# Fitting a nanobody to a phosphopantetheine-binding protein

A lone aromatic ring, a tyrosine on a loop, marks this site on a phosphopantetheine-binding protein from Methylosinus. Beside it runs a helix bearing hydrophobic side chains and glutamates.

Target sequence: MADDPQEKAKLVEEIIEVIAAEGMVDRTKVTPDATIESLDLKSVDIVMILTALEEKFNVYIPMDGSLQDAKTVEALIGAIAEYVMKEREKQ

Starting nanobody: QVQLQESGGGLVQAGGSLRLSCAASRSLDNVYRVNWYRQPPGMQRELVATIRGTGFIHYADSVKGRFTISRDRARNTVYLQMNSLKPEDTGVYYCNAIVVNVEYDSLDFYWGQGTQVTVSS

Predicted complex (target, then binder):
């Protein structure tokens, strides 16, 4: 259910597209090892990315510890994707 | 810096209504989110409603259809209209604003002191 690998992979790609677009980051630099710092993403960029994601997926993304603690792009994307999938299951 | 002051709490019978106000010391148009949370007796604080700077609104499932969040931009105030109140709605209600702090590259969280809502059966 929440762990459908093909659905998650598609969602991850969509999230990467938003990060690149809203963060004004070269898509090729959005790699699993990238960090918020290495992409020069500031708190304002993160807010803009989350806002765009909430609008795109029509979900509320909580500002809990998992998002606040994410240090890598992979961790950030994973937390967002997992939450979006869980919220879709309830809608 | 944002200072938040809640008002409008009180004692009300089940089925009744209350309107909570959250007055802010400055404009809320550019804040990321303004939230209403509540803390029921002996329980953890839980989200009730959110209004984003863009105007998008979210409600917890338990209050959908009964509660309405809104804002008055001219008065820097966010409201929570609570209708069809139930004893389960009893708790301390908190207003919260999330603001991007560009100088420190952080998200700043501002909280009011809370207002008690008690719904008797």
């Amino acid at each position: 259910m929440a762990d459908d690998p093909q659905e998650k992979a598609k969602l991850v790609e969509e999230i990467i597209e938003v990060i690149a677009a809203e963060g004004m980051v070269d898509r090729t630099k959005v790699t699993p090892d990238a960090t918020i710092e290495s992409l020069d993403l500031k708190s304002v960029d993160i807010v803009m990315i989350l806002t765009a994601l909430e609008e795109k997926f029509n979900v509320y993304i909580p500002m809990d510890g998992s998002l606040q603690d994410a240090k890598t792009v992979e961790a950030l994307i994973g937390a967002i994707a997992e939450y979006v999938m869980k919220e879709r299951e309830k809608q | 810096q944002v200072q938040l002051q809640e008002s409008g709490g009180g004692l009300v019978q089940a089925g009744g209504s209350l309107r909570l106000s959250c007055a802010a010391s400055r404009s809320l148009d550019n804040v990321y989110r303004v939230n209403w949370y509540r803390q029921p007796p002996g329980m953890q604080r839980e989200l009730v409603a959110t209004i984003r700077g863009t105007g998008f609104i979210h409600y917890a499932d338990s209050v959908k259809g009964r509660f309405t969040i809104s804002r008055d931009r001219a008065r820097n105030t966010v409201y929570l209209q609570m209708n069809s109140l139930k004893p389960e709605d009893t708790g301390v209600y908190y207003c919260n604003a999330i603001v991007v702090n560009v100088e420190y590259d952080s998200l700043d969280f501002y909280w009011g002191q809370g207002t008690q809502v008690t719904v008797s059966s």

All structures and outcomes here are computed, and none has been checked by experiment. Numbering is sequential along each chain, without an antibody scheme. Each mutant makes one replacement in the nanobody and is compared with the baseline, the best design so far.

At the start, the binder's CDR1 and CDR2 loops meet target E54 and Y60, the tyrosine above, while CDR3 lies against target K42, S43, V44 and V47.

## H58→I

Problem: What happens when a branched isoleucine replaces this CDR2 histidine?

Solution: Predicted binding is weaker, and the starting design remains the baseline. H58 rests against target Y60, whereas the mutant has no reliable pose. A flat ring may suit that tyrosine better than a branched chain.

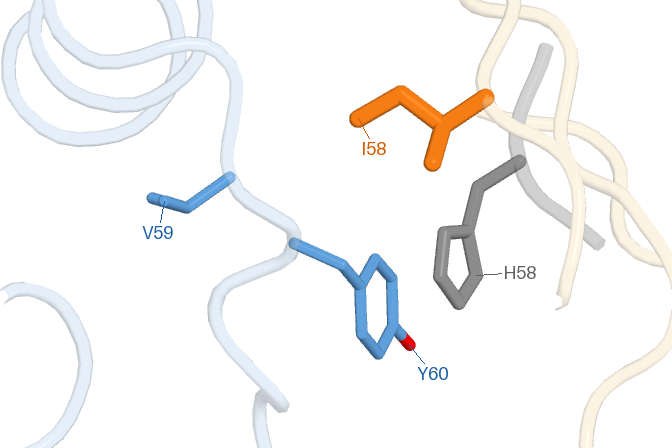
H58→I near target V59 and Y60, with the old side chain gray, the new one orange and target residues blue. The close-ups each come from a single predicted structure, whose polar contacts are dashed; the discussion ignores those that don't recur across predictions.

## R52→Y

Problem: How does CDR2 fare with tyrosine in place of arginine?

Solution: The mutant ranks better and becomes the baseline. R52 forms a salt bridge with target E54 and touches Y60; tyrosine instead lies against E54 and hydrogen-bonds to it. Binder Y32 gains contact with target L50 and a hydrogen bond to E54, and binder Y37 gains one to target Y60. These neighbors may account for part of the improvement.

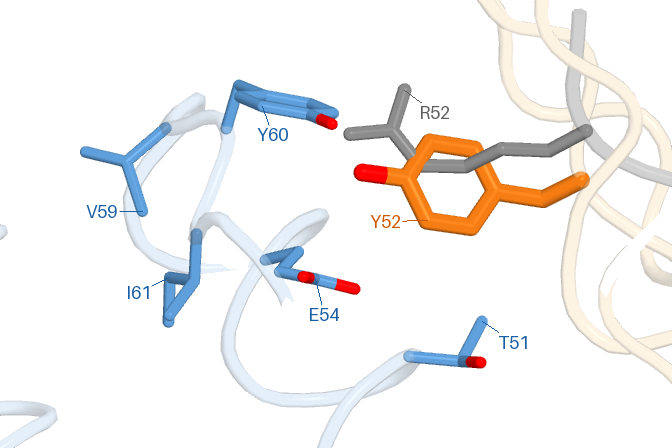
R52→Y with target T51, E54, V59, Y60 and I61.

## Y32→L

Problem: What does leucine do in place of this CDR1 tyrosine?

Solution: By the model, the mutant is far less likely to bind, and it is dropped. Y32 covers target V47, L50 and M63 while hydrogen-bonding to E54. Leucine is hydrophobic but shorter and without a hydroxyl, which may be why no convincing pose emerges.

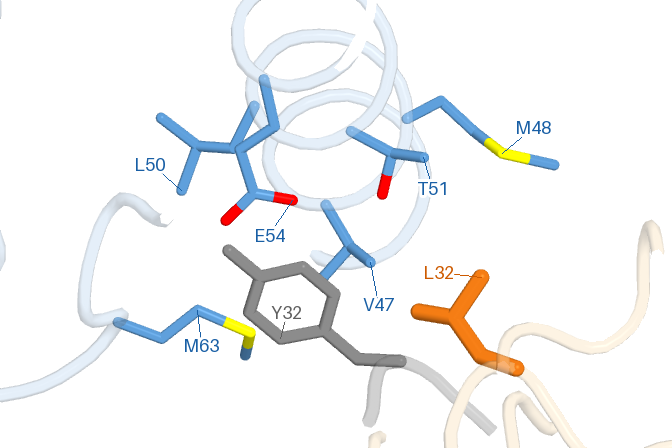
Y32→L with target V47, M48, L50, T51, E54 and M63.

## Y32→P

Problem: And with proline at the same position?

Solution: Predicted binding is weaker, so Y32 stays. Of the tyrosine's target partners, the small proline ring keeps only V47. Binder R33 also lets go of target Y60 and moves against M63. New contacts from binder H58 and L107 apparently do not make up the loss.

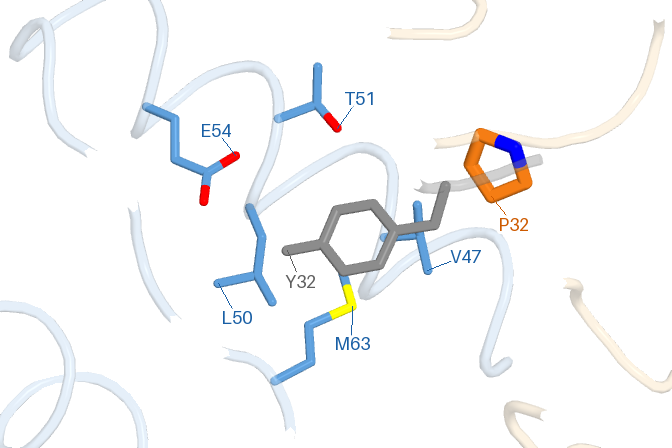
Y32→P with target V47, L50, T51, E54 and M63.

## F56→L

Problem: How does an aliphatic side chain compare with this CDR2 ring?

Solution: Leucine ranks worse and is not kept. F56 lies against target E55, which leucine only grazes, and binder Y37 loses its hydrogen bond to target Y60. The broader ring probably covers the glutamate's carbon chain more fully.

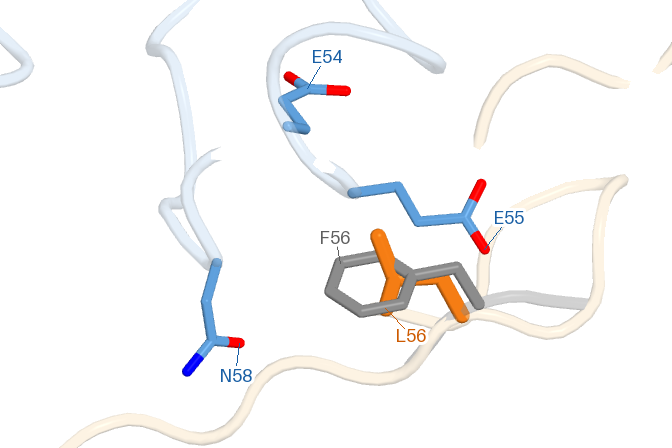
F56→L with target E54, E55 and N58.

## R33→F

Problem: What follows when CDR1 trades a positive charge for an aromatic ring?

Solution: Predicted binding is much weaker, and the baseline stands. R33 makes a salt bridge with target E54, lies against Y60, and hydrogen-bonds to both Y60 and the I61 backbone. Phenylalanine can supply none of those polar links, a likely reason that the mutant finds no dependable pose.

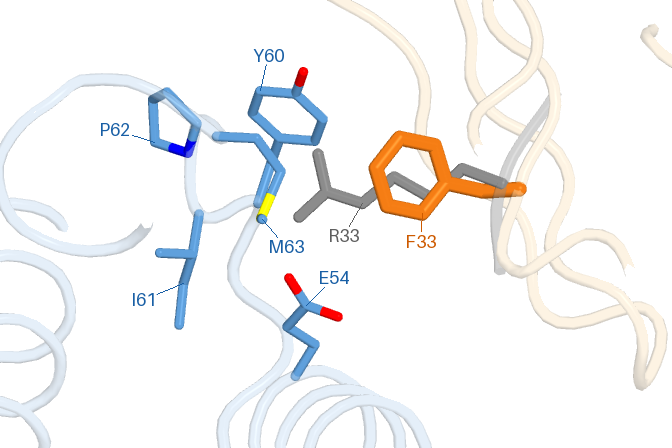
R33→F laid onto the earlier design's pose, with target E54, Y60, I61, P62 and M63.

## H58→Y

Problem: What is the effect of a larger ring at this CDR2 position?

Solution: The model finds this mutant more likely to bind, making it the baseline. Histidine touches only target Y60, while tyrosine spreads across target N58, V59 and Y60. Binder Y52 also reaches target T51, although binder R33 loses its hydrogen bond to Y60. Wider coverage of the loop plausibly outweighs that loss.

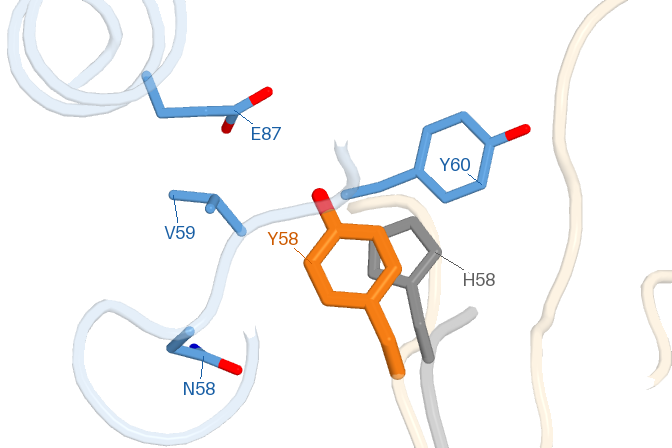
H58→Y with target N58, V59, Y60 and E87.

## R33→K

Problem: How does lysine compare with arginine in CDR1?

Solution: Predicted binding is stronger, and K33 is carried forward. Both residues form the salt bridge with target E54, touch Y60 and donate a hydrogen bond to the I61 backbone. Lysine preserves the chemistry, but the contacts do not explain its advantage.

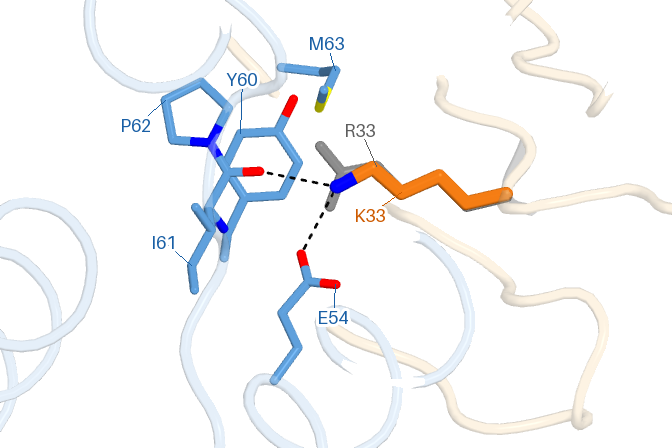
R33→K with target E54, Y60, I61, P62 and M63.

## Y32→F

Problem: What happens when this CDR1 tyrosine loses only its hydroxyl?

Solution: The mutant ranks far worse and is set aside. Phenylalanine still covers target V47, L50 and M63, and even adds T51, but it cannot hydrogen-bond to E54. With the hydrophobic contacts intact, the result points to that bond as an important part of the interface.

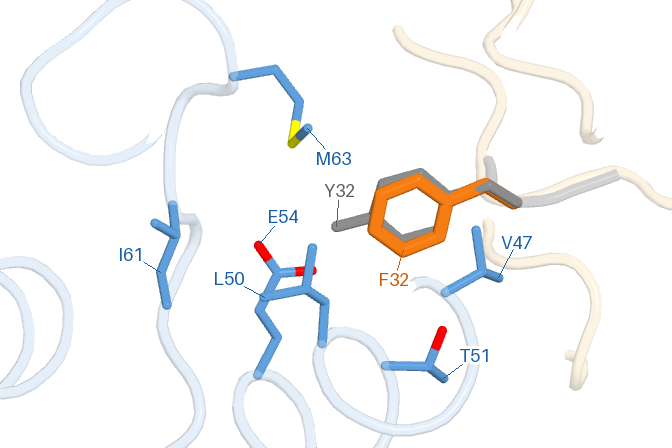
Y32→F with target V47, L50, T51, E54, I61 and M63.

## K33→A

Problem: What comes of trimming the CDR1 lysine to a methyl group?

Solution: Binding is predicted to be far weaker, so K33 stays. Alanine has neither the charge to pair with target E54 nor a side-chain donor for the I61 backbone, and the model cannot place the mutant with confidence. Together with R33→F, this suggests the position needs a long, positive side chain.

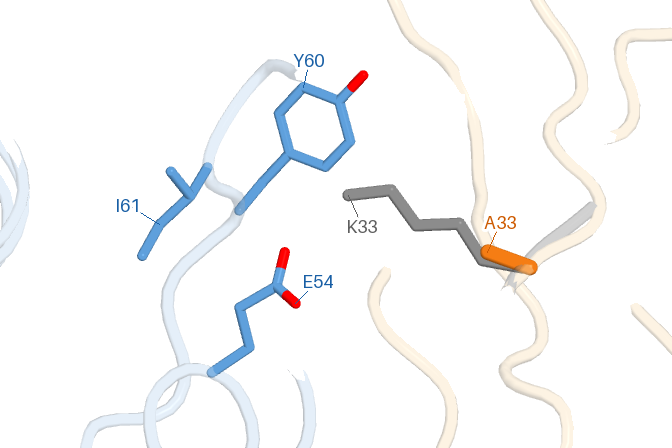
K33→A laid onto the earlier design's pose, with target E54, Y60 and I61.

## L107→F

Problem: How does CDR3 respond to a bulkier hydrophobic residue?

Solution: The ranking is about the same, and the baseline keeps L107. Leucine only brushes target S43, V47 and M63; phenylalanine presses on all three and I46, while binder I98 reaches M63. However, the backbones of binder D105 and S106 each lose a hydrogen bond to target S43. The gains and losses seem to cancel.

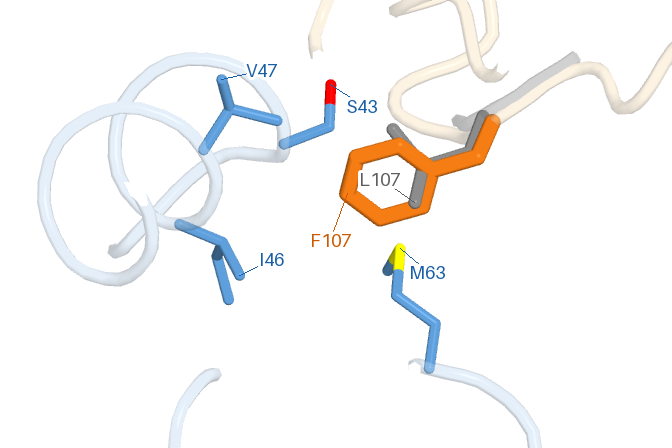
L107→F with target S43, I46, V47 and M63.

## F56→Y

Problem: What does adding a hydroxyl to this CDR2 ring do?

Solution: Predicted binding is essentially unchanged, so F56 remains. In this baseline, phenylalanine touches target E54 and E55. Tyrosine keeps E55 and exchanges the E54 contact for a hydrogen bond to target N58. Either ring appears to serve.

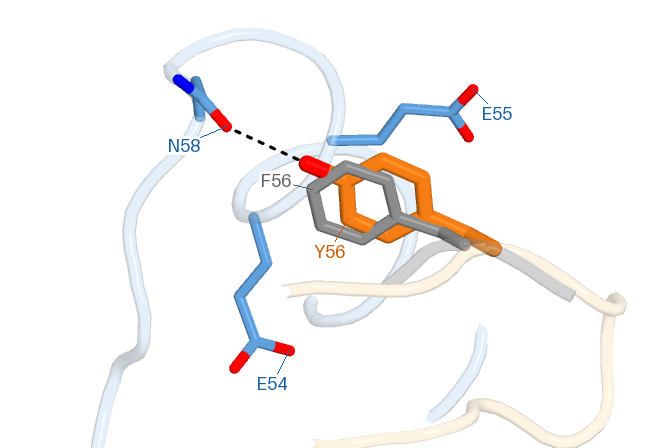
F56→Y with target E54, E55 and N58.

## Y52→S

Problem: How does a small hydroxyl-bearing residue compare with this CDR2 tyrosine?

Solution: Serine ranks worse, leaving the baseline in place. Y52 lies against target T51 and E54 and hydrogen-bonds to the latter, but serine scarcely reaches T51. Binder Y32 also loses its bond to E54. New hydrogen bonds, from binder T54 to target E55 and binder Y58 to target E87, seem insufficient to offset the missing bulk.

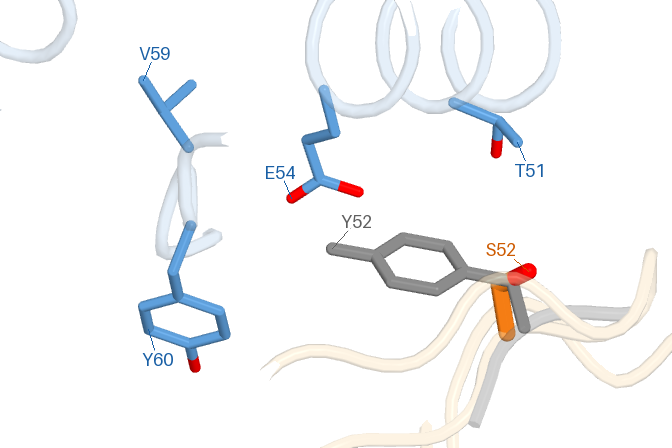
Y52→S with target T51, E54, V59 and Y60.

## Y52→D

Problem: What about a negative charge at the same position?

Solution: The modelled mutant is much less likely to bind and is discarded. Aspartate gives up the tyrosine's contacts and sits close to the like charge of target E54. Binder Y32 loses its bond to E54, and binder T54 leaves target T51. Repulsion probably explains why this costs more than serine does.

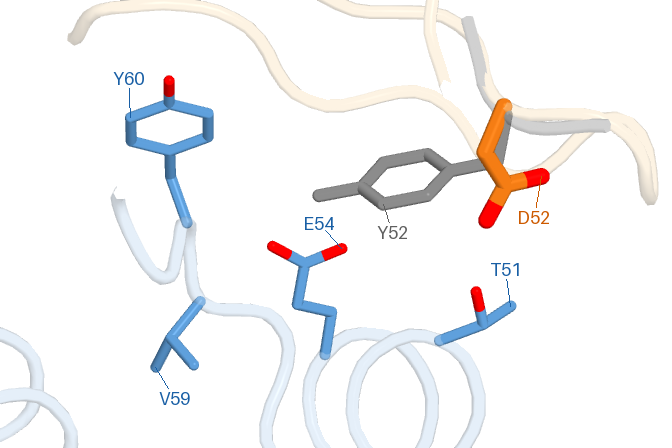
Y52→D with target T51, E54, V59 and Y60.

## Y32→L, with K33 and Y58

Problem: How does this CDR1 replacement behave in the updated baseline?

Solution: Again it ranks far worse, and Y32 is retained. The tyrosine still joins target V47, L50 and M63 to a hydrogen bond with E54, while leucine again yields no trustworthy pose. The need for tyrosine appears to persist through the changes around it.

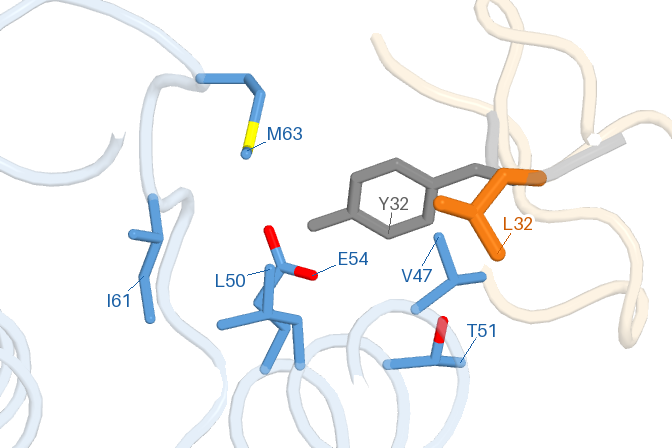
Y32→L laid onto the earlier design's pose, with target V47, L50, T51, E54, I61 and M63.

## Y52→L

Problem: What happens when leucine takes this CDR2 position?

Solution: Predicted binding is stronger, and the mutant becomes the baseline. Leucine keeps contact with target T51 and E54 without the tyrosine's hydrogen bond. Binder Y32 now lies against E54 as well, binder F56 reaches target N58, and binder T54 leaves T51 to hydrogen-bond with target E55. Across the residues tried here, uncharged bulk seems to matter more than a direct polar link to E54.

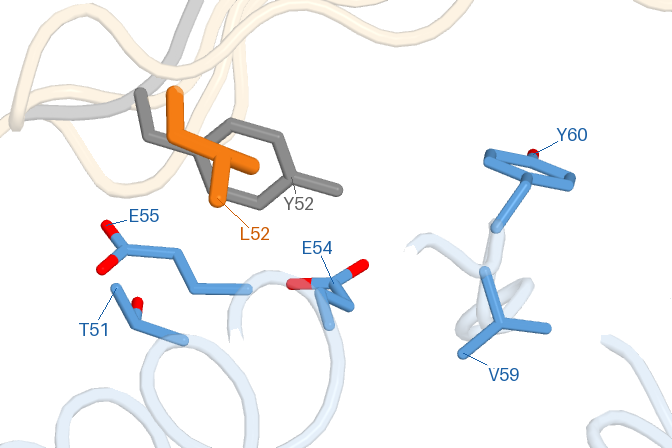
Y52→L with target T51, E54, E55, V59 and Y60.

## F56→V

Problem: What is the effect of a short, branched residue at this CDR2 site?

Solution: Valine ranks far worse, so F56 stays. It touches target E55 but misses N58. Binder L52 leaves target T51, and binder Y58 loses its Y60 contact and E87 hydrogen bond. Binder T50 gains contact with Y60 and Y58 bonds to the target E54 backbone, apparently to little benefit. The ring may help position its CDR2 neighbors.

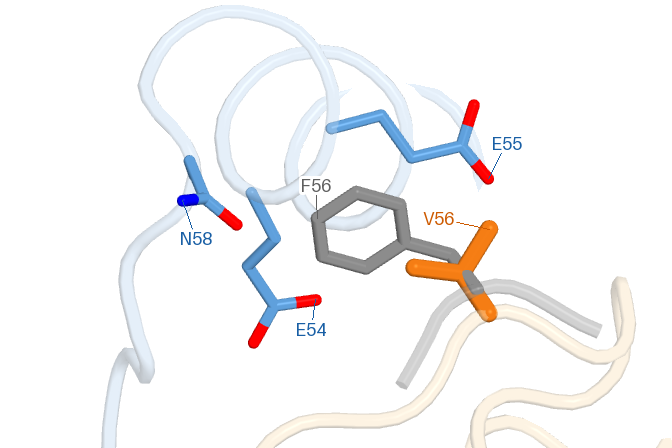
F56→V with target E54, E55 and N58.

## Y32→R

Problem: How does a long, positive side chain fare in place of the CDR1 tyrosine?

Solution: By the model, binding is far less likely, and the baseline holds. The pose shifts: arginine abandons target V47, L50, E54 and M63 for a salt bridge with D45, a hydrogen bond to the E22 backbone and contact with M48. Binder Y37, L52 and F56 all lose contacts. The charge probably suits the original, largely hydrophobic patch poorly.

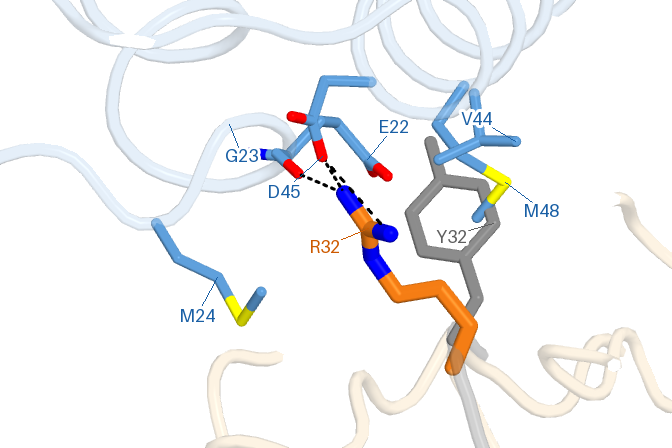
Y32→R with the old binder laid onto the new pose, showing target E22, G23, M24, V44, D45 and M48.

## The resulting design

The best design carries R33→K, H58→Y and R52→L, the last reached by way of tyrosine. It ranks far better than the start, and its predicted interface is confident.

Final nanobody: QVQLQESGGGLVQAGGSLRLSCAASRSLDNVYKVNWYRQPPGMQRELVATILGTGFIYYADSVKGRFTISRDRARNTVYLQMNSLKPEDTGVYYCNAIVVNVEYDSLDFYWGQGTQVTVSS

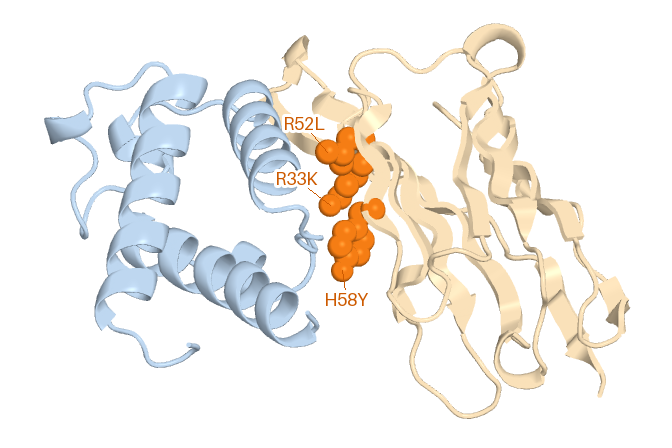
The final complex, with the target pale blue, the binder pale orange and side chains that differ from the start as orange spheres.

## What this target wants

The predictions favor a binder organized around target E54. Binder position 32 is best as tyrosine, whose ring covers target V47, L50 and M63 while its hydroxyl bonds to E54. Position 33 needs a positive side chain, preferably lysine, linking E54 to the target I61 backbone.

In CDR2, the model prefers uncharged bulk at 52, with leucine against target T51 and E54. It favors an aromatic ring at 56, over target E55 and N58, and tyrosine at 58, along the target's Y60 loop. Binder Y37 and L47 also meet Y60, while V100, D105 and S106 hold the region around target S43, though none of these is tested by replacement.

The predictions argue against any tested substitute for binder Y32, losing the charge at 33, a small or acidic residue at 52, and aliphatic residues at 56 or 58. Extra contacts alone, as with L107→F, need not strengthen predicted binding when they come at the cost of existing hydrogen bonds.